Q: The target is a Rieske domain-containing protein from Pseudomonadota: MSELFAICSTYEIDDGGARGFVLARLDESGAAKPWPIIVTRKSNSFFGFENACPHQGKRLDTVPGEFLDEEGNFLTCGVHHAQFDLDSGQCFIGPCQGKALTPVTLVIDDGDVCLVDVPLAEEDGLDLEEPDTFPEVMITSD

The starting design is a 65-residue minibinder: SPPYAKYEGKRYRIIMFKEDGLYRLIIEVFIEDKKGNLVTETRERIFPTLEKAEEKIEEVILRYQ

Predicted structure:
């Protein structure tokens, strides 16, 4: 009955590592919205979180794909230097102290890191505005 | 809707569908249980790209070829 969406293989995340994904998720109105998430690993355990700092809702990785502190022990928000446990998502340092990242349920099955029953859509369905385009005087070049 | 691709071997059968830009695999593998009976185990997975789906297919083929 559960639908499993494989976001990566377990070997794609090293022990103590973290990796980000930006998925397209359908909201209740049927509109596809970007859903940035983080997957962390401790030994053979994997943990999922929304990539949104509890302080202001910004992504943690101000340098895309860089999630960990210098020692590799905690998730770090690049904006306000909040630090979070890899497994619990609890904030111990910074303006988010006492708060936590929003957890995302993961299941490991047959070597796949999977989301469970998430209403995903194709990325082309994301509600992102394009930059302004040039006028339709396309006779300028072929 | 019609299958996007099919793969079949001695101990596996895989059907791939492309649905709304996502790739759904239905993976059947034929496993011998503890009593020696041949049983079918079925798994379903959804992948964001063809490349990821094909990686899983190759893994299954190598394991059950």
């Amino acid at each position: 009955m559960s639908e499993l969406f494989a976001i990566c293989s377990t070997y794609e995340i090293d022990d103590g590592g973290a990796r980000g994904f930006v998925l397209a998720r359908l909201d209740e109105s049927g509109a596809a919205k970007p859903w940035p998430i983080i997957v962390t690993r401790k030994s053979n355990s994997f943990f999922g979180f929304e990539n949104a700092c509890p302080h202001q809702g910004k992504r943690l990785d101000t340098v895309p794909g860089e999630f960990l502190d210098e020692e590799g022990n905690f998730l770090t928000c690049g904006v306000h230097h909040a630090q979070f446990d890899l497994d619990s998502g609890q904030c111990f340092i910074g303006p988010c102290q006492g708060k936590a990242l929003t957890p995302v349920t993961l299941v490991i099955d047959d070597g796949d890191v999977c989301l469970v029953d998430v209403p995903l859509a194709e990325e082309d369905g994301l509600d992102l505005e394009e930059p302004d385009t040039f006028p339709e005087v396309m006779i300028t070049s072929d | 809707s019609p299958p996007y691709a099919k793969y079949e071997g001695k101990r596996y059968r895989i059907i791939m569908f492309k649905e709304d830009g996502l790739y759904r695999l239905i993976i059947e593998v034929f496993i011998e249980d503890k009593k020696g009976n041949l049983v079918t185990e079925t798994r379903e997975r959804i992948f964001p790209t063809l490349e990821k789906a094909e990686e899983k297919i190759e893994e299954v083929i190598l394991r059950y070829q």

What is the site like?

A: It is an exposed strand edge flanked by acidic residues. Binder I46, in strand 4, forms backbone hydrogen bonds with target L4 and A6, while binder L22 rests against target F5 and L120. Around them, basic binder side chains pair with target E3, E12, D109, D110 and D112. All structures and outcomes here come from computation, with none measured by experiment.

Q: What does K52R do in the binder's first helix?

A: It scores far above the start and becomes the running best. Arginine keeps lysine's salt bridge to target E12, still near the like-charged R19, and adds packing on C8 and a hydrogen bond to the I7 backbone. Its broad guanidinium group probably reaches partners that lysine cannot.

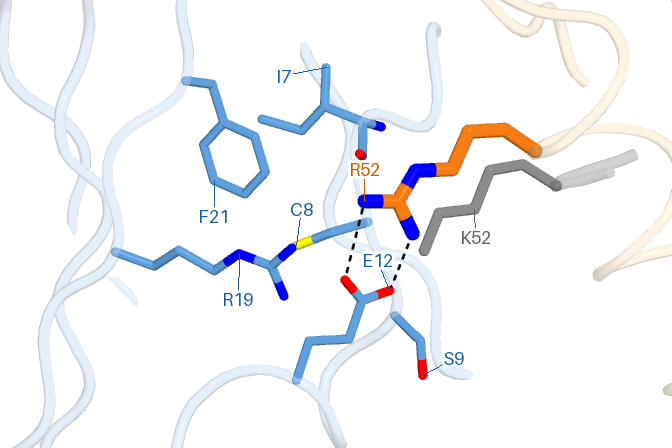
K52R beside target I7, C8, E12 and R19, with the old side chain gray, the new orange and target residues blue. Only one of the repeated predictions is pictured each time, with dashes for its possible hydrogen bonds; the text follows the consensus of the predictions, so the two can differ.

Q: And P48K, in the loop after strand 4?

A: This is predicted to be advantageous and is carried forward with R52. Proline only grazes target A6 and E123, whereas lysine hydrogen-bonds to the backbone of A121, E122 and E123. Its reach and charge plausibly suit this acidic loop.

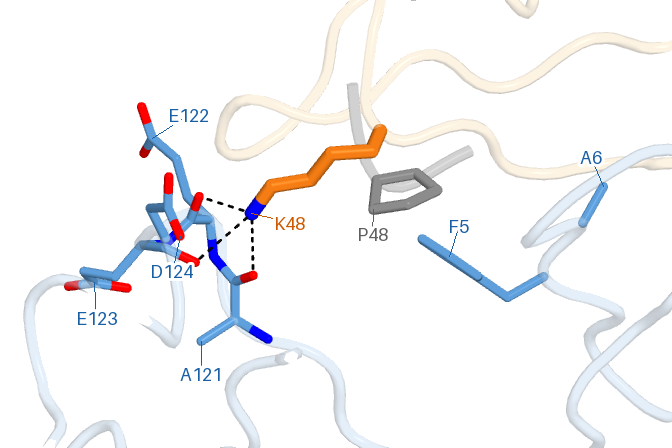
P48K with target A121, E122 and E123.

Q: What about E44Y in strand 4, together with K48S?

A: The mutant scores below the running best. Tyrosine trades packing on target M1 for a glancing contact with L4. Serine meets target F5 and hydrogen-bonds to E123, but lacks lysine's run of backbone bonds. Either substitution could be responsible.

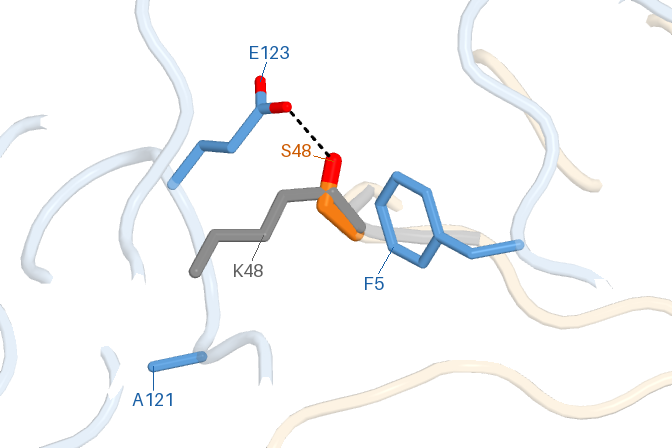
K48S near target F5, A121 and E123, with the old binder overlaid on the new pose.

Q: How does I46H fare with R52V?

A: The pair is predicted to be severely damaging, and no reliable placement emerges. Isoleucine's packing on target E3 and F5 is at stake, as are arginine's contacts with C8 and E12, but the two effects cannot be separated.

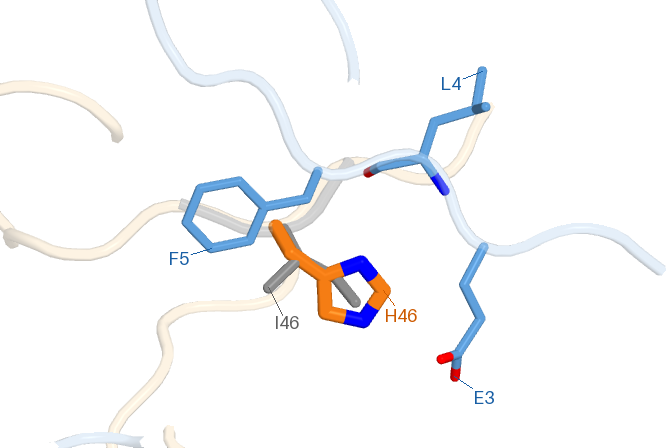
I46H superimposed on the earlier pose, beside target E3, L4 and F5.

Q: Suppose L22S in strand 3 is combined with R45E in strand 4?

A: That scores far below the running best, again with an uncertain pose. Binder L22 only brushes target F5 and L120 at this stage, but R45 lies against L4, A6 and C114 and forms salt bridges with D109 and D112. Those aspartates would probably repel glutamate, though serine may also contribute.

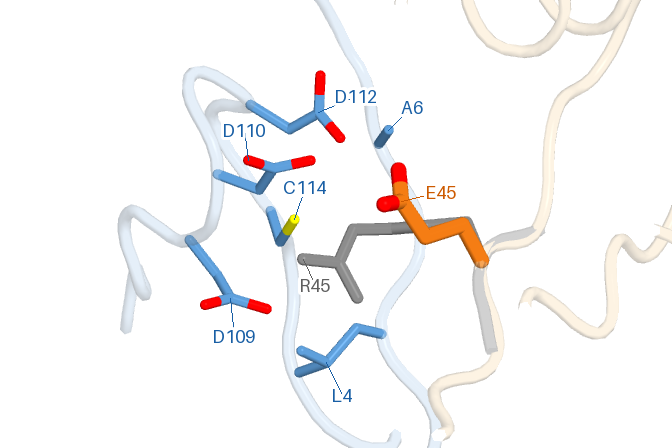
R45E superimposed on the earlier pose, near target L4, D109 and D112.

Q: What about R45N alone?

A: It too is predicted to be severely damaging, with no dependable pose. Asparagine is short and neutral, so losing arginine's reach and charge appears costly even without added repulsion.

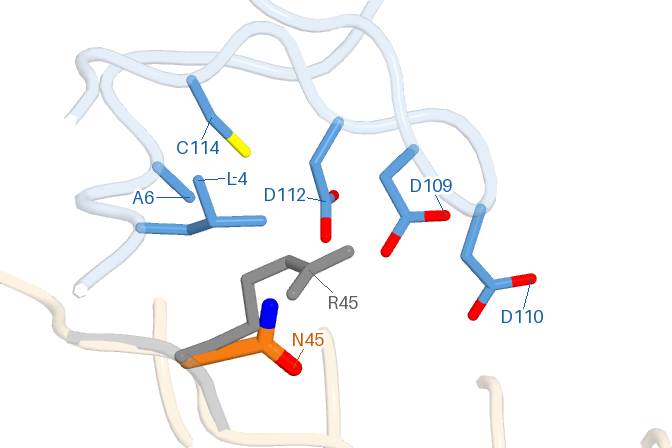
R45N superimposed on the earlier pose, near target A6, D109 and D112.

Q: How does R63W, in helix 1, compare?

A: It scores below the running best. The salt bridge to target D110 disappears, and tryptophan finds no lasting partner. Binder R43 also loses its bridge to target D109.

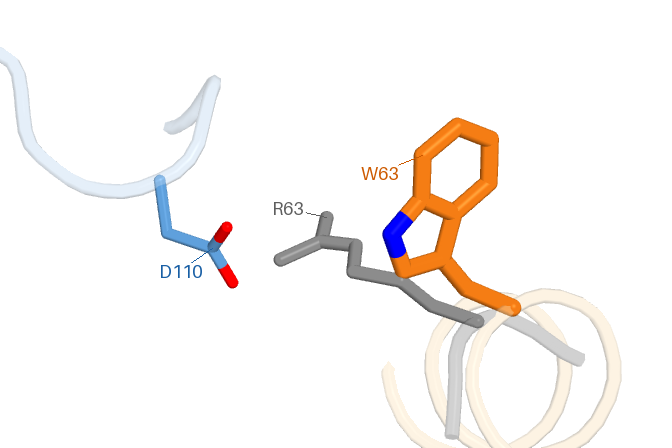
R63W and target D110.

Q: And R63N?

A: Asparagine is also predicted to be damaging. It makes no stable target contact, and binder R43 switches from target D109 to D110. Since a bulky and a small neutral residue both fall short, charge probably matters here.

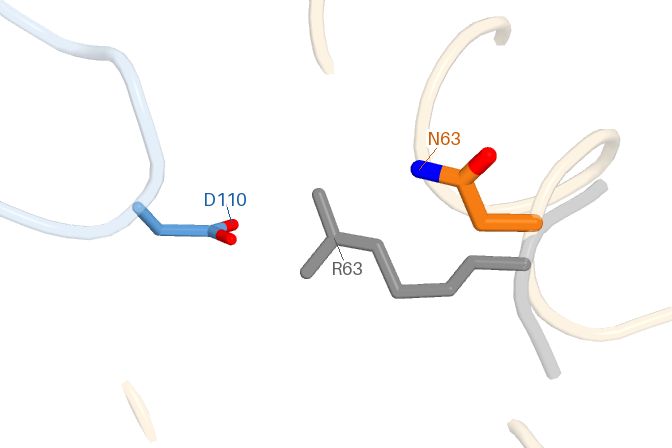
R63N and target D110.

Q: Back in strand 4, what does R45H do?

A: This mutant scores far below the running best. Histidine still packs against target L4 and A6, but offers D109 and D112 hydrogen bonds in place of salt bridges and loses C114. A shorter, mostly uncharged side chain seems a poor substitute.

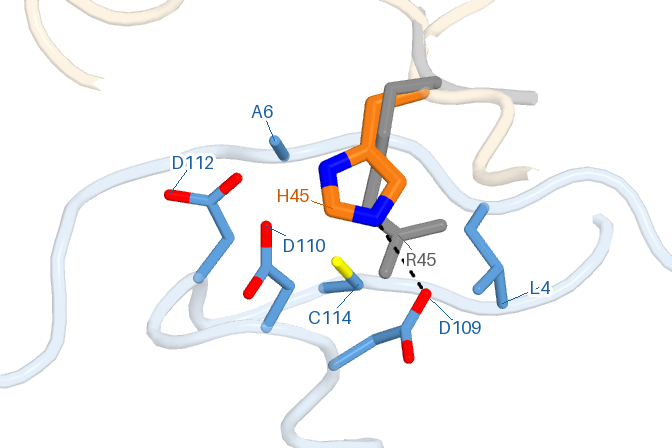
R45H among target L4, A6, D109, D112 and C114.

Q: And R45L?

A: It is predicted to be damaging, though less so than histidine or asparagine. Leucine retains only the packing on target L4, while binder R43 gains a salt bridge to target D110. That might compensate in part, but the contacts do not fully explain the order.

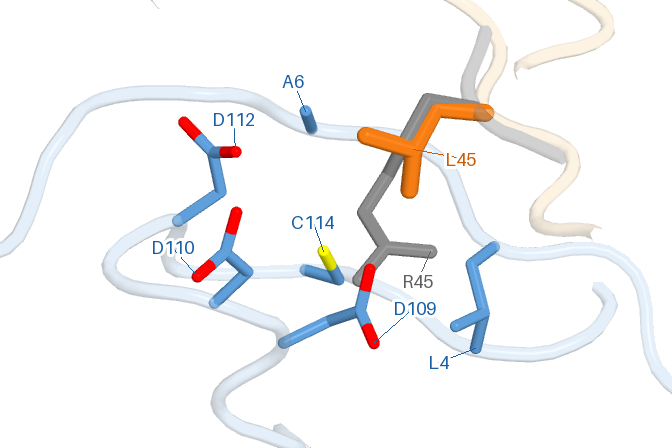
R45L among target L4, D109, D110 and D112.

Q: What happens with the loop substitutions D20K and K48G?

A: Together they score above the running best, and both are carried forward. The contacts do not explain why: position 20 only skims target E122 before and after, and glycine exchanges lysine's backbone bonds for a faint touch on target F5. Reversing a charge near E122 or loosening the loop might help, but neither substitution is isolated.

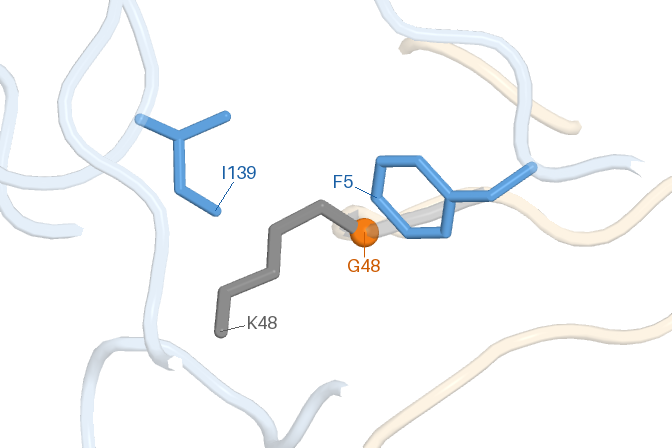
K48G near target F5 and I139, with the old binder overlaid on the new pose.

Q: What does L22Y do on that background?

A: It scores below the new running best. Tyrosine keeps leucine's contacts with target L120 and A121, adds F5 and V137, and hydrogen-bonds to the A121 backbone. However, the binder shifts, suggesting that accommodating the ring costs more than the extra contacts return.

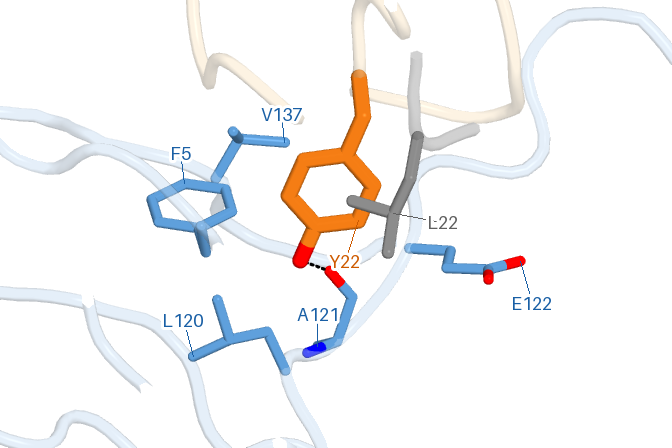
L22Y against target F5, L120, A121 and V137.

Q: And R24I, in the same strand?

A: The substitution is predicted to be damaging. Arginine forms a salt bridge with target E3, while isoleucine, short and nonpolar, makes no persistent contact. Losing that charge pair is the likely cost.

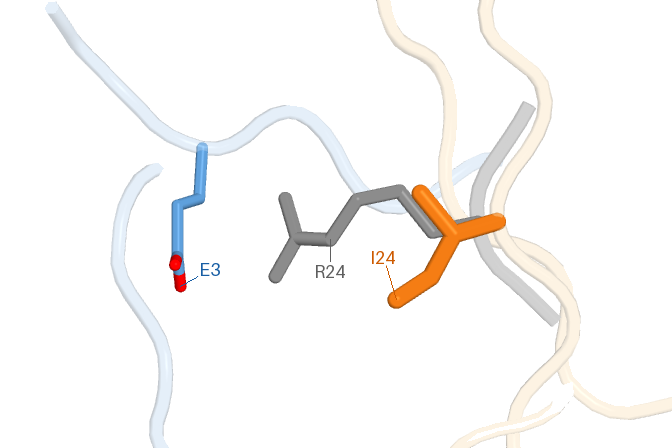
R24I and target E3.

Q: How about T49H, in the loop before helix 1?

A: It is predicted to be tolerated, scoring about level, so T49 stays. Threonine has no consistent partner, and histidine gains a hydrogen bond to target E123, perhaps worth little in competition with water.

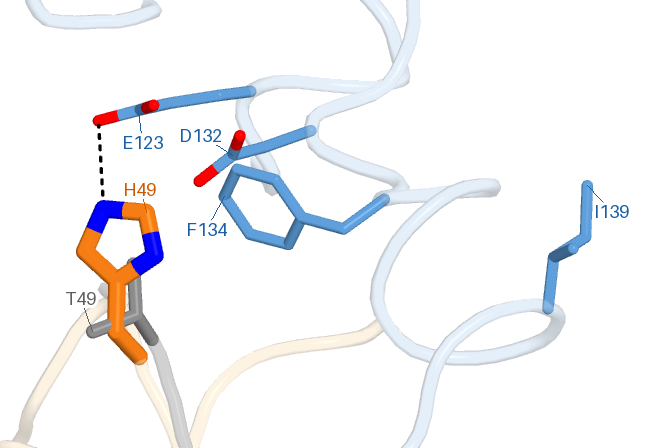
T49H with target E123, D132, F134 and I139.

Q: What does L22T do?

A: Threonine scores below leucine. Packing on target L120 and A121 gives way to slight contact with F5, and binder R52 loses its bond to the target I7 backbone. A small polar residue probably covers this hydrophobic patch poorly.

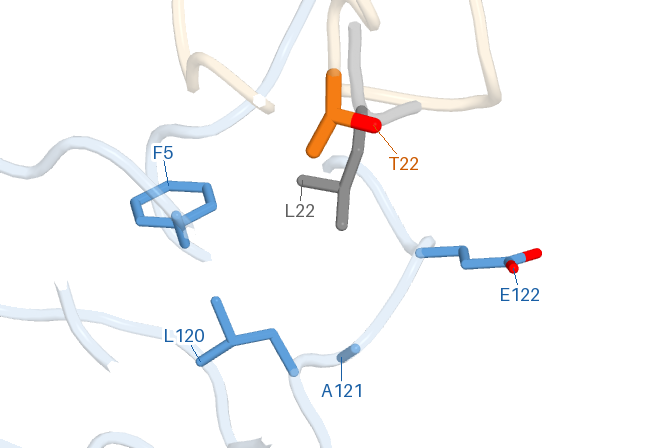
L22T beside target F5, L120 and A121.

Q: And R43P, in strand 4?

A: Proline is predicted to be severely damaging. The salt bridges to target D109 and D110 are replaced by packing on L4, and binder R52 loses its bond to target I7. Proline also lacks a backbone NH, so it may distort the pairing strand.

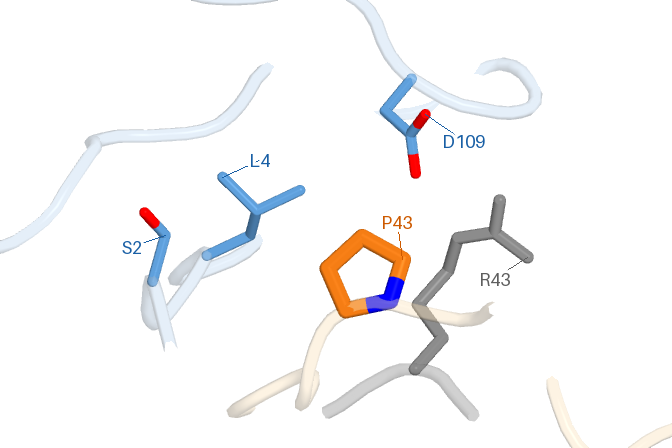
R43P near target S2, L4 and D109, with the old binder overlaid on the new pose.

Q: How does L22M compare?

A: It scores about the same as the running best, which keeps leucine. Methionine lies against target F5 and L120 instead of L120 and A121, and binder R52's bond to target I7 is lost. A flexible hydrophobic chain of similar size apparently serves as well.

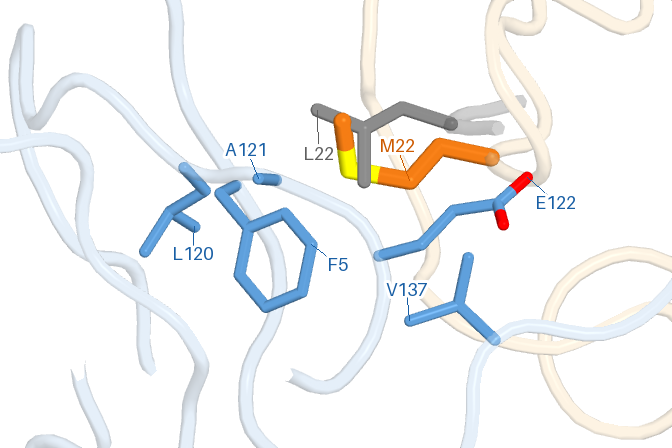
L22M beside target F5, L120 and A121.

Q: What about F47I in strand 4 with T49W?

A: This mutant scores far below the running best. Phenylalanine rests on target A6, but isoleucine makes the backbone bonds to L4 and A6 previously made by binder I46, suggesting a slipped strand register. Tryptophan reaches target F5, L23 and the I7 backbone. In the shifted pose, binder R43 loses its bridge to target D109 and binder R45 leaves target L4. Neither substitution can be blamed alone.

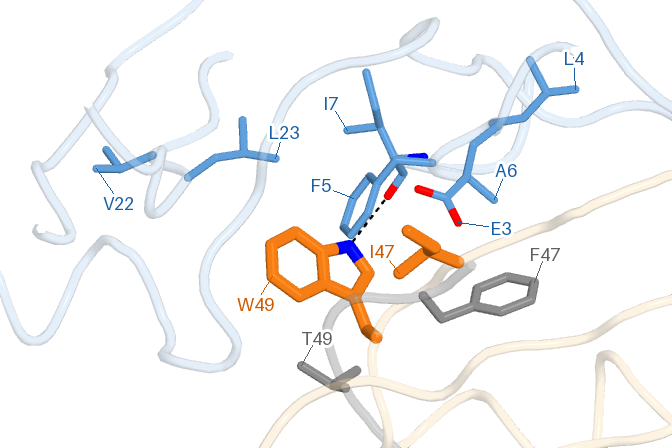
F47I and T49W with target L4, F5, A6, I7 and L23.

Q: And R52Q, in helix 1?

A: Glutamine is predicted to be damaging. It keeps the hydrogen bond to the target I7 backbone but loses the E12 salt bridge and C8 packing, and the binder moves. That bond alone seems insufficient to account for arginine's advantage.

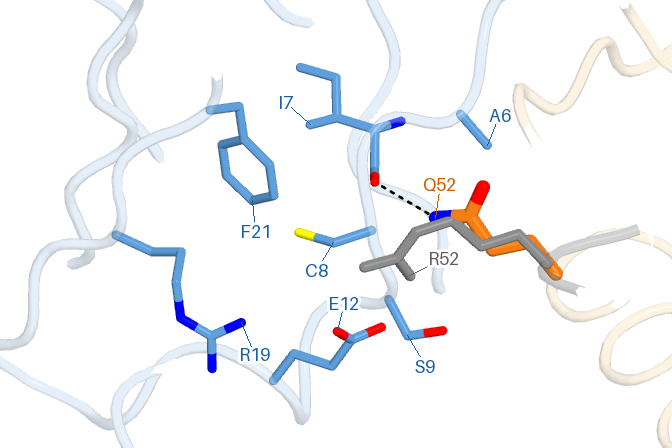
R52Q beside target I7, C8, E12 and R19.

Q: Which design is best overall?

A: The one carrying D20K, P48G and K52R, which scores far above the start and has a confidently predicted interface: SPPYAKYEGKRYRIIMFKEKGLYRLIIEVFIEDKKGNLVTETRERIFGTLERAEEKIEEVILRYQ

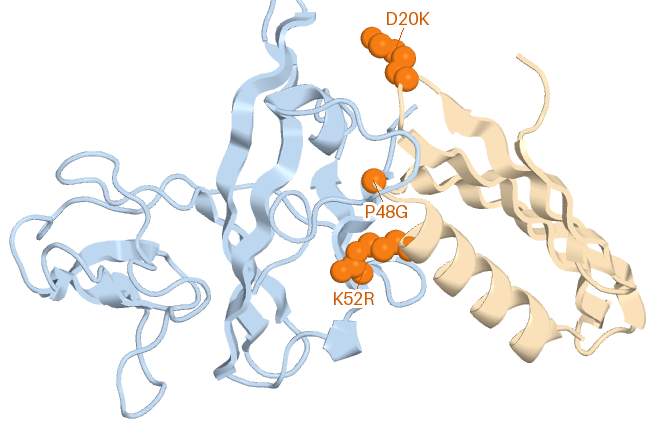
The final complex, with the target pale blue, the binder pale orange and side chains that differ from the start as orange spheres.

Q: What does this target want from a binder?

A: The predictions favor a strand paired with target L4 and A6, with hydrophobic binder I46 and F47 packed alongside and positive side chains around it. Arginine is preferred at binder 45, where it combines packing with salt bridges to target D109 and D112, and at 52, where it spans target I7, C8 and E12. Binder R24 pairs with target E3, and binder R43, K56 and R63 engage the acidic cluster around target D110, although K56 is never varied.

Binder 22 suits a medium hydrophobic residue, leucine or methionine. The binder's loops allow more freedom: K20 and G48 are favored as a pair, and histidine is tolerated at 49. The predictions argue against neutralizing the interface arginines, placing proline in the pairing strand, or adding bulky rings whose new contacts come with a displaced binder.